Nanobody swaps against a LysR-family regulator from Desulfobacula

The target is a predicted transcriptional regulator of the LysR family from Desulfobacula; the sequence used may be a single domain of it.

Target sequence: MTVIWAKNFKICTRNQKNDINHEEKTDKVKKGIQMKLKSIQLIVNDNGGIVMGTGRMIILESIERTNSINQTAKELKMSYKTAWSKIKSTQKNFGKPIVIADKKKGTKLTQDGKALLEQYRQLKKRCIKADDVIFEDIFSNQE

Starting nanobody: EVQLVESGGGLVQAGGSLRLSCVASGIFVTLEDMAWYRQPPGNERDWVATIFEDIIDYADSVKGRFTVSRDNAKNTLYLQMNSLEPEDTATYYCWDDDLDIWGQGTLVTVSS

Predicted structure:
Amino acid sequence: MTVIWAKNFKICTRNQKNDINHEEKTDKVKKGIQMKLKSIQLIVNDNGGIVMGTGRMIILESIERTNSINQTAKELKMSYKTAWSKIKSTQKNFGKPIVIADKKKGTKLTQDGKALLEQYRQLKKRCIKADDVIFEDIFSNQE
Amino acid sequence: EVQLVESGGGLVQAGGSLRLSCVASGIFVTLEDMAWYRQPPGNERDWVATIFEDIIDYADSVKGRFTVSRDNAKNTLYLQMNSLEPEDTATYYCWDDDLDIWGQGTLVTVSS
């Protein structure tokens, strides 16, 4: 199986929760429209199936911490069926098991699952840092 | 560009119905792993429903009244809201789980 990276550069408006807190400061119009880069990493296989993204990373992180698909489902506000279906989808698209039954602790990540999770964390961290540097270089001097 | 745009909000009387739409555009937005959230005035965002492939999960407060569906030909996720109550007043957002992107929201006001 071949794992293919996908990478998007997006410029998005921040969540509007801050609008009410702006009533005094926005009157000054000290800054124009603020832009931020959102860097998103999807790992897809040759068929376009998602191997890793933010949601799948969070599920694997919760399993690593809790050793329980049921507890992971509760933490992430989904049914056990949904949590398990996302795990099965990830295993199918990755081509290897990412979880295994633990006789005493429910469910844990396999070695391949741990490696995938850590590799994705590193990919995400390094890509976001690099993309933010590039964004600042290109957009900081725009007139 | 990857984008989610909600619409269909408005003012409705208690007991009434609304259907919200979330139109998705851009690559990798497949409607397979999406959610609806809402933010009541002055409060934090609350989970409403999640869809993953064929599985739909609902918050207890909306179960039986709200229904999620999708139309892949139109790249649109729907939230059908029935038997609306004043407590359902909120800005409603759709969200893509793997891309971690939100729409801008659509306001629903339920009057008594």

Residue numbers simply count along each chain as shown. Every structure and every effect on binding described here was computed from models, and none has been tested in the laboratory.

1. The first variant combined Asp33Asn in CDR1, Thr50Met in CDR2 and Asp97Phe in CDR3. In the parent, Asp33 and Asp97 both formed salt bridges with the target's Lys86, and Asp97 also shared a backbone-to-backbone hydrogen bond with Gly55. Thr50 made only slight contact with Lys77. The trio is expected to reduce affinity greatly, so the parent stayed as it was. The model gave no reliable placement for the variant, so there are no new contacts to read. Losing both negative charges facing Lys86 is a plausible cause, though the three swaps cannot be separated.

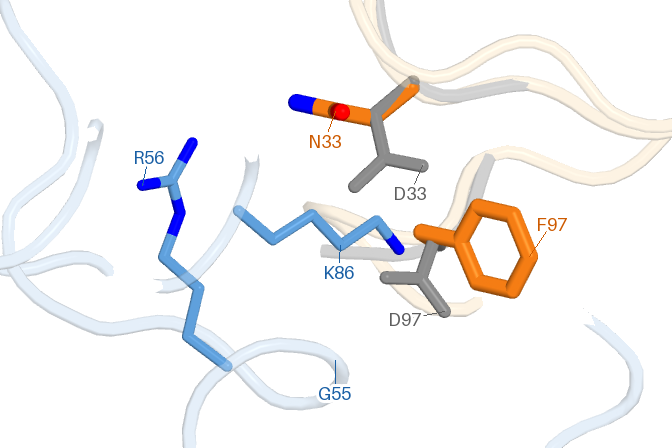
Asp97Phe and Asp33Asn laid onto the parent's pose, with the old side chains gray, the new ones orange and target residues Gly55, Arg56 and Lys86 blue. Here and below, any dashes link polar atoms that lie close in one sampled model; the description keeps to bonds found in a majority of the models.

2. Next came a single CDR1 swap, Phe28Trp. Phe28 rested against Leu42 and Val44, two greasy residues on a strand of the target. The change is predicted to reduce affinity, and the parent was kept. Trp28 still met Leu42 and Val44, but the binder as a whole shifted. The contact list does not explain the loss; the extra bulk of tryptophan may have been harder to accommodate.

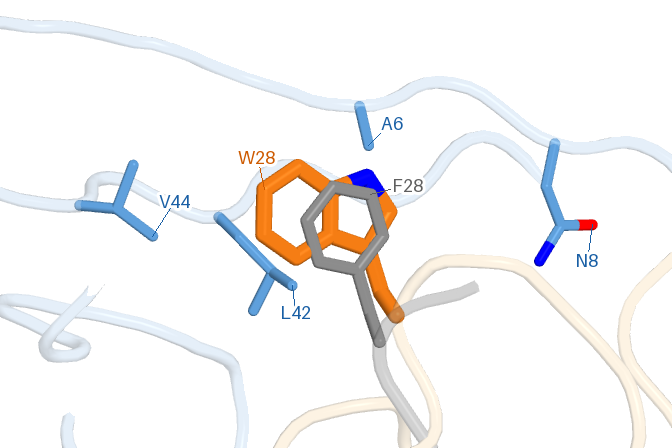
Phe28Trp beside target residues Ala6, Asn8, Leu42 and Val44.

3. Ile55Tyr changed one CDR2 residue. Ile55 lay against Lys81 and Thr82 on a target helix. Affinity is expected to drop sharply with this swap, which was not carried forward. The modelled complex lost its dependable arrangement, so what Tyr55 would touch is unknown. A large aromatic ring may simply be too big for a spot that held a mid-sized side chain.

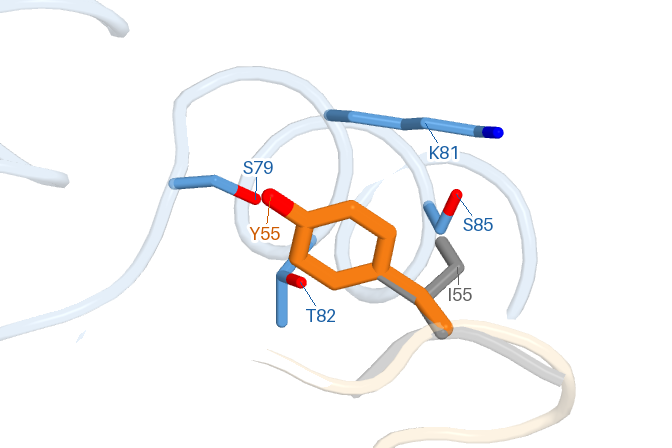
Ile55Tyr laid onto the parent's pose, near target residues Ser79, Lys81, Thr82 and Ser85.

4. Asp98His altered the middle of CDR3. Asp98 was a busy residue: it formed a salt bridge with Arg56, its side chain hydrogen-bonded to the backbone of Gly55 and Arg56, its own backbone paired with that of Thr54, and it touched Ile50 and Gly53. The swap is predicted to weaken binding severely, leaving the parent in place. No trustworthy pose emerged. Histidine lacks the negative charge that paired with Arg56, which probably matters here.

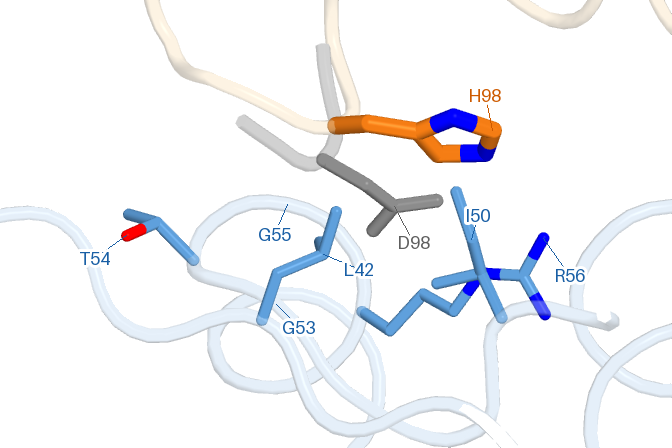
Asp98His near target residues Leu42, Ile50, Gly53, Thr54, Gly55 and Arg56.

5. This variant joined Val29Gly + Asp33Asn in CDR1 with Ile55Asn in CDR2. Val29 had no lasting contact with the target, Asp33 held its salt bridge to Lys86, and Ile55 covered Lys81 and Thr82. Together the swaps are expected to enhance affinity, and all three passed into the new parent. Asn33 kept hold of Lys86 through a hydrogen bond, while Asn55 stayed on Lys81 and added a hydrogen bond to Ser85. Asp98 gave up some contacts with Gly53 and Arg56. A polar side chain at 55 may suit these polar neighbors better than isoleucine, but no single swap can be credited.

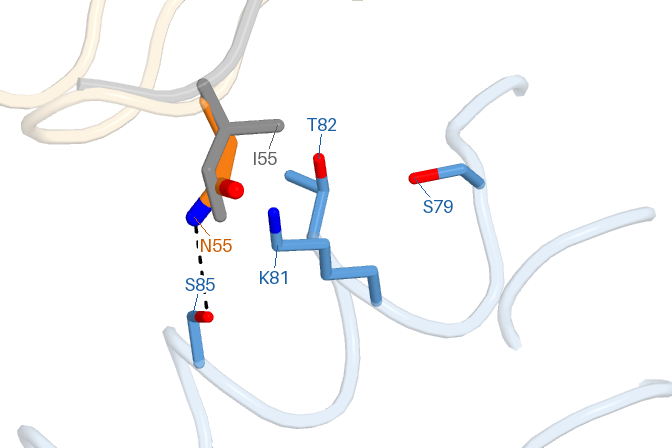
Ile55Asn near target residues Ser79, Lys81, Thr82 and Ser85.

6. Asp100Trp was made near the end of CDR3. Asp100 touched Thr54 and bonded to Lys38 in two ways, by a hydrogen bond from its backbone and by a salt bridge from its side chain. The variant is predicted to bind less well than the parent, which remained in use. Trp100 reached Thr54, Gly55 and Ile58 but lost both links to Lys38, and neighboring Asp98 lost its backbone pairing with Thr54. The added surface contact probably did not make up for the missing polar bonds.

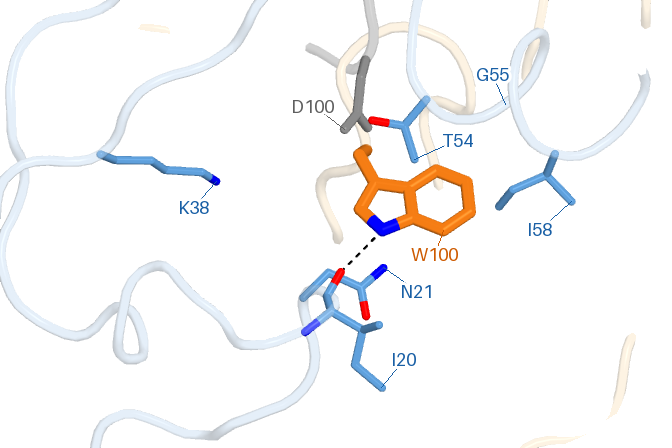
Asp100Trp near target residues Ile20, Asn21, Lys38, Thr54, Gly55 and Ile58.

7. Asp100Trp then appeared alongside two CDR1 swaps, Ile27Val and Asn33Glu. Ile27 had no lasting target contact, Asn33 hydrogen-bonded to Lys86, and Asp100 held Lys38 and touched Thr54. The combination is expected to reduce affinity greatly, and none of it was kept. Glu33 formed salt bridges with Arg56 and Lys86, and the shifted pose brought framework residues Tyr37, Glu44 and Arg45 into bonds with Lys77. In exchange, Asn55 lost Ser85 and Asp57 lost much of its hold on Ser79. The new charge pairs may not have repaid those losses, and Trp100 had already looked unfavorable alone.

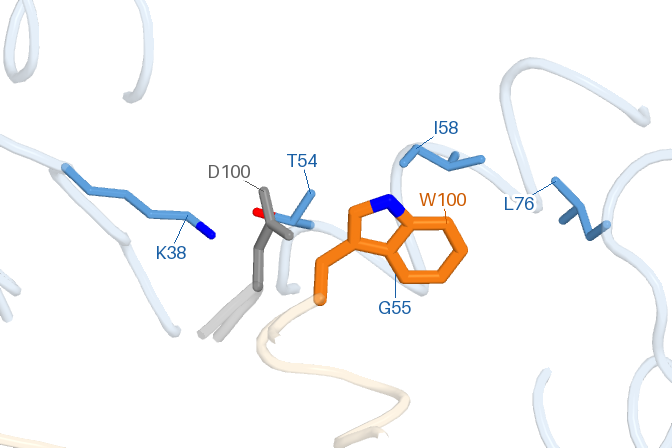
Asp100Trp near target residues Lys38, Thr54, Gly55, Ile58 and Leu76.

8. Three CDR2 swaps came together here: Phe52Tyr + Glu53Asp + Asn55Ser. Phe52 was nestled against Ser85, Lys86 and Ser89 on one helix, Glu53 only grazed Ser89, and Asn55 touched Lys81 while hydrogen-bonding to Ser85. A large loss of affinity is predicted, so the parent was retained. The binder could not be placed with confidence. The contacts leave the cause open, though all three swaps alter the loop facing that helix, and serine offers a shorter reach than asparagine.

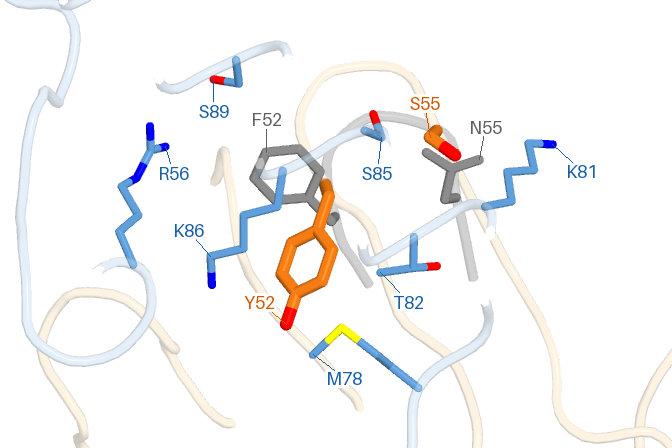
Phe52Tyr and Asn55Ser near target residues Arg56, Met78, Lys81, Thr82, Ser85, Lys86 and Ser89.

9. One swap in each loop made up this variant: Asn33Pro, Phe52Asp and Leu99Pro. Asn33 hydrogen-bonded to Lys86, Phe52 lay across Ser85, Lys86 and Ser89, and Leu99 covered Ile40 and Leu42. The set is expected to cut affinity heavily and was dropped. The binder took up a different pose. Pro33 touched Ser85, Lys86 and Ser89 and kept a backbone hydrogen bond to Lys86; Asp52 bonded to Ser85 and formed a salt bridge with Lys88; Pro99 met only Ile40. Two rigid prolines may have reshaped the loops, but the separate effects are unknown.

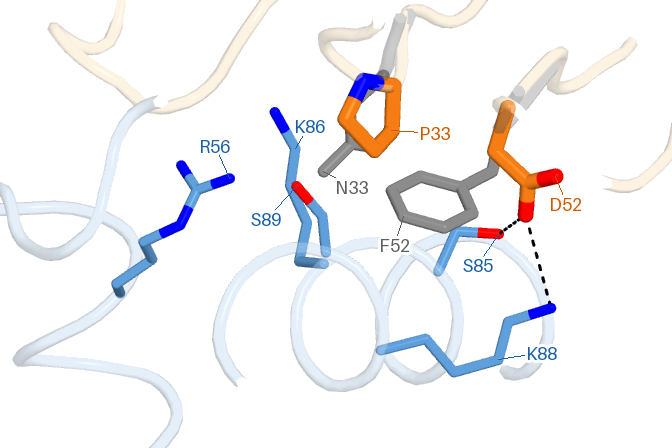
Phe52Asp and Asn33Pro, with the old binder laid onto the new pose, near target residues Arg56, Ser85, Lys86, Lys88 and Ser89.

10. Phe52Asp returned, now with Asp57Tyr in CDR2 and Asp97Tyr in CDR3. Phe52 kept its place along Ser85, Lys86 and Ser89. Asp57 hydrogen-bonded to Ser79, both side chain and backbone, and to Thr82. Asp97 paired with Gly55's backbone and formed a salt bridge with Lys86. The predicted effect is a steep fall in affinity, and the parent did not change. No dependable complex was obtained. Replacing two acids that made polar bonds with tyrosines is a likely contributor, although the swaps were not tested apart.

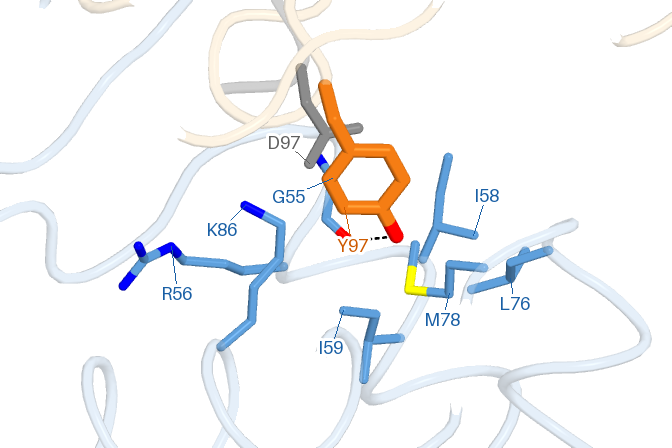
Asp97Tyr near target residues Gly55, Arg56, Ile58, Ile59, Leu76, Met78 and Lys86.

11. Phe28Tyr + Met34Thr in CDR1 were joined by Leu99His in CDR3. In the current parent Phe28 touched Leu42, Met34 had no lasting target contact, and Leu99 covered Ile40 and Leu42. This trio is expected to improve affinity, and all three swaps were carried forward. Tyr28 met Leu42, Val44, Gly48 and Ile50 and hydrogen-bonded to the backbone of Gly48. His99 kept only Leu42, while Thr50 gained a hydrogen bond to the backbone of Lys77. Tyrosine keeps an aromatic ring for the greasy patch and adds a polar group, a plausible benefit, but the gain belongs to the three swaps jointly.

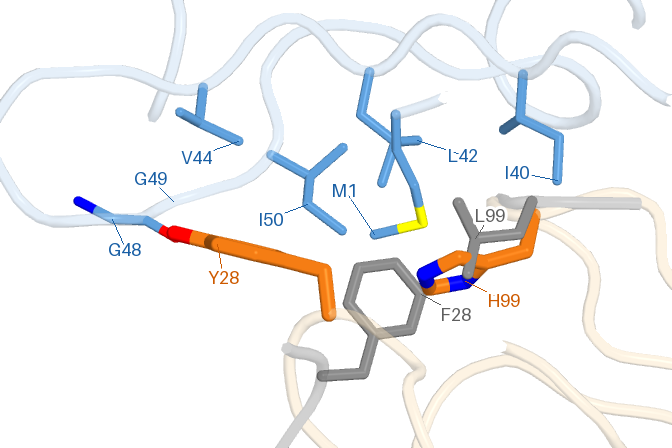
Phe28Tyr and Leu99His near target residues Met1, Ile40, Leu42, Val44, Gly48, Gly49 and Ile50.

12. Gly26Pro + Tyr28Arg in CDR1 were paired with Asn55Ile in CDR2. Gly26 had no lasting target contact. Tyr28 spanned Leu42, Val44, Gly48 and Ile50 with its hydrogen bond to Gly48, and Asn55 touched Lys81 and Thr82 while bonding to Ser85. Affinity is predicted to suffer badly, and the parent was left alone. The modelling yielded no clear binding position. Placing a charged arginine beside a mostly greasy patch is one likely problem, with the share of each swap unresolved.

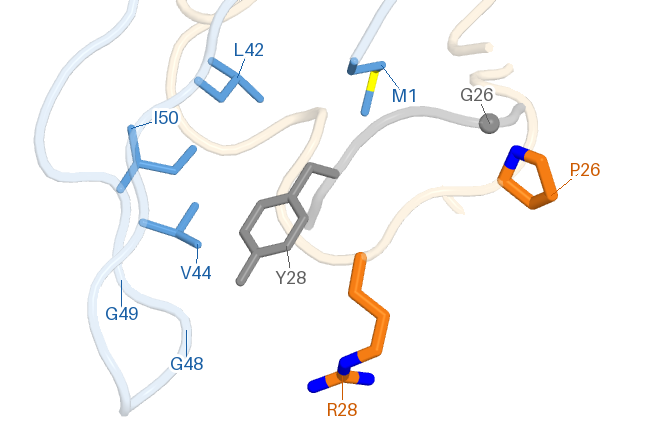
Tyr28Arg and Gly26Pro laid onto the parent's pose, near target residues Met1, Leu42, Val44, Gly48, Gly49 and Ile50.

13. Asn33Trp, Asp57Glu and Ile101Arg touched all three loops. Asn33 bonded to Lys86; Asp57 contacted Met78 and Ser79 and hydrogen-bonded to Ser79 and Thr82; Ile101, at the end of CDR3, lay against Trp5 and Lys38. The variant is expected to lose much of its affinity, and nothing was carried over. Its pose was too uncertain to interpret. Arg101 would bring a positive charge near Lys38, a possible source of repulsion, but the other two swaps may matter as much.

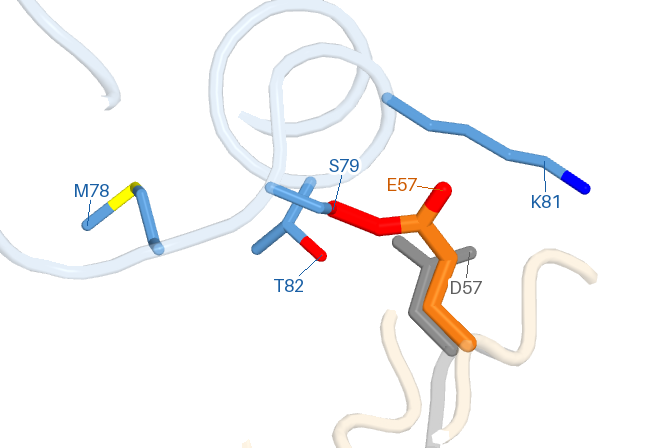
Asp57Glu near target residues Met78, Ser79, Lys81 and Thr82.

14. Asp100Gly was a single CDR3 swap. Asp100 hydrogen-bonded through its backbone to Lys38 and touched Thr54. The change is predicted to enhance affinity, so Gly100 joined the parent. The pose shifted, leaving Gly100 with only a slight touch on Thr54, while His99 gained contact with Ile40. The lost contacts do not account for the gain; a smaller residue may have let the loop sit more comfortably.

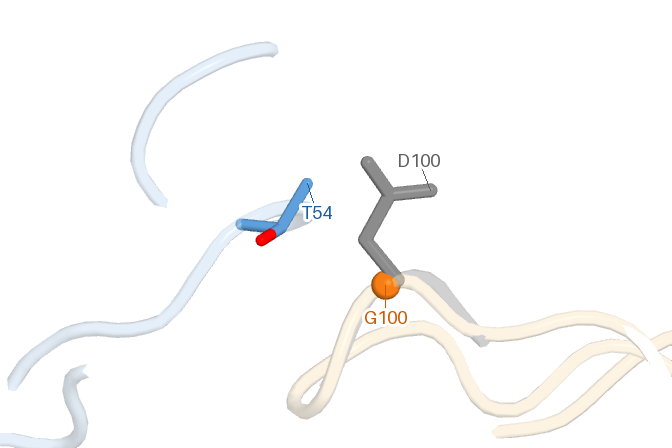
Asp100Gly, with the old binder laid onto the new pose, near target residue Thr54.

15. Asp97Phe was now made on its own. Asp97 held its backbone pairing with Gly55 and its salt bridge with Lys86. The swap is expected to reduce affinity greatly, and Asp97 stayed. Phe97 preserved the pairing with Gly55 and spread over Gly55, Arg56, Ile59 and Lys86, but the salt bridge was gone, the pose moved, and Thr50 lost Met78. More surface contact apparently did not replace the charge pairing with Lys86.

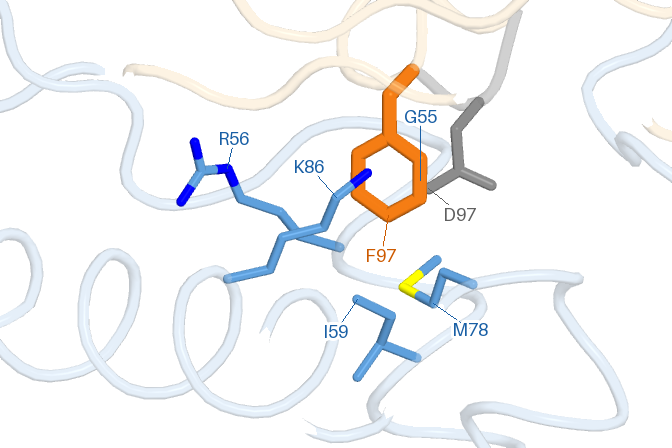
Asp97Phe near target residues Gly55, Arg56, Ile59, Met78 and Lys86.

16. Tyr28Arg in CDR1 was combined with Phe52Lys + Asn55Thr in CDR2. Tyr28 covered the Leu42, Val44, Gly48 and Ile50 patch and bonded to Gly48, Phe52 lay against Ser85, Lys86 and Ser89, and Asn55 touched Thr82 and hydrogen-bonded to Ser85. A severe drop in affinity is predicted, and the parent stood. No believable pose was found. Lys52 would put a positive charge near the target's Lys86, and Arg28 would put one against greasy residues; either could hurt, and they were not separated.

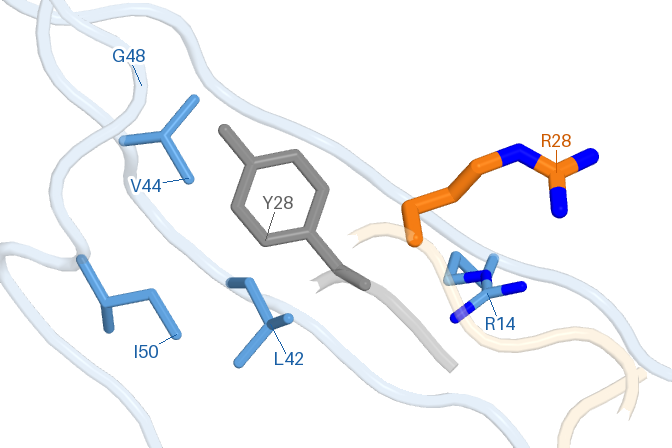
Tyr28Arg laid onto the parent's pose, near target residues Arg14, Leu42, Val44, Gly48 and Ile50.

17. Asp57His changed a single CDR2 residue. Asp57 touched Met78 and Ser79, and its side chain hydrogen-bonded to Ser79, including the backbone, and to Thr82. This swap is expected to weaken binding greatly, so Asp57 was kept. The variant's position on the target could not be settled. Histidine is larger and lacks aspartate's negative charge, so it probably cannot reproduce that compact set of hydrogen bonds.

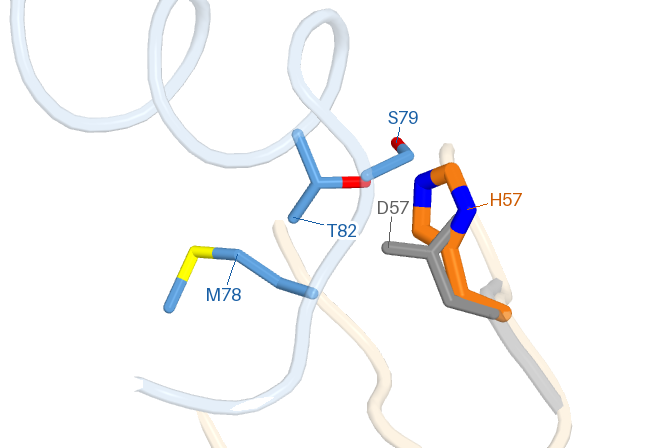
Asp57His laid onto the parent's pose, near target residues Met78, Ser79 and Thr82.

18. The last variant was Tyr28Glu in CDR1. Tyr28 contacted Leu42, Val44, Gly48 and Ile50 and hydrogen-bonded to the backbone of Gly48. Glutamate here is predicted to reduce affinity, and the parent was not replaced. Glu28 made no lasting contact with the target. A charged side chain with no ring is a poor match for this largely greasy patch.

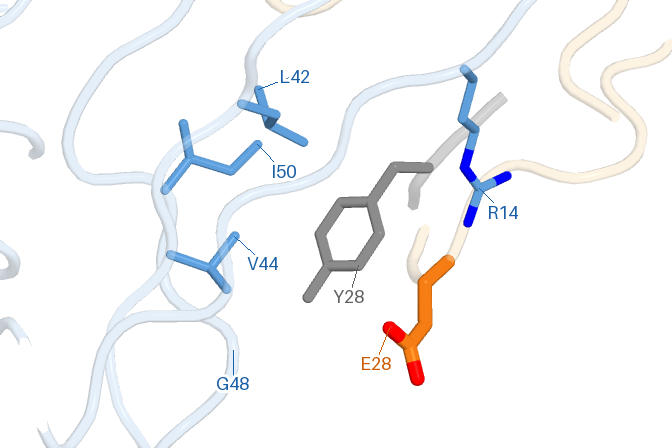
Tyr28Glu near target residues Arg14, Leu42, Val44, Gly48 and Ile50.

The overall best design is therefore the parent left by the Asp100Gly variant. It carries Phe28Tyr, Val29Gly, Asp33Asn, Met34Thr, Ile55Asn, Leu99His and Asp100Gly, and is expected to bind with much higher affinity than the starting nanobody.

Final nanobody: EVQLVESGGGLVQAGGSLRLSCVASGIYGTLENTAWYRQPPGNERDWVATIFEDNIDYADSVKGRFTVSRDNAKNTLYLQMNSLEPEDTATYYCWDDDHGIWGQGTLVTVSS

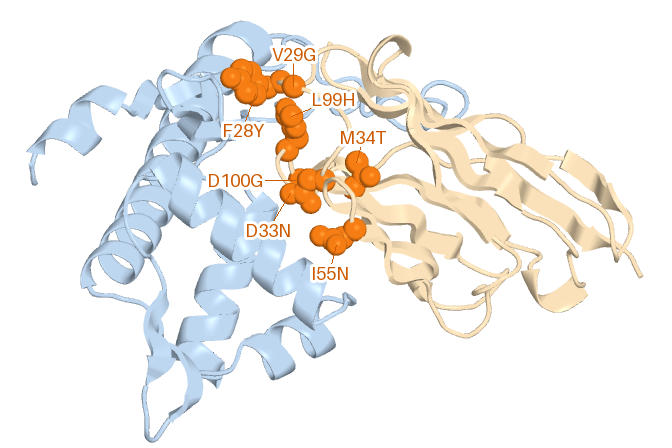
The whole final complex, with the target pale blue, the binder pale orange and the side chains that differ from the start shown as orange spheres.

What this target wants from a binder

The predictions favor keeping the acids at 97 and 98 in CDR3, which pair with the target's Lys86 and Arg56. Phenylalanine at 97 and histidine at 98 each looked strongly unfavorable alone. Asp57 in CDR2 also appears important for its hydrogen bonds to Ser79 and Thr82: histidine alone was predicted to be very costly, and glutamate and tyrosine fared badly in combinations.

Position 28 faces Leu42, Val44 and Ile50, and favors an aromatic ring of moderate size. Tyrosine came in with a favorable trio, whereas tryptophan and glutamate were each unfavorable alone, and arginine appeared only in failing combinations. At 100, small looks better than large: glycine was favored alone and tryptophan was not.

Other lessons are softer. Asparagine at 33 and 55 arrived in one favorable trio, offering hydrogen bonds to Lys86 and Ser85. Tyrosine at 55 was clearly unfavorable alone, while serine, threonine and a return to isoleucine were tried only in losing combinations. Phe52 was best left in place against Ser85, Lys86 and Ser89, since every set that replaced it was predicted to do worse, though never in isolation. His99 came with a favorable trio, so its own value is unproven.

Overall, the predictions favor acids opposite Lys86 and Arg56, a ring on the greasy strand and compact polar groups near Ser79 and Ser85. They advise against removing those acids, placing charge on the greasy patch, or trading specific polar bonds for bulk.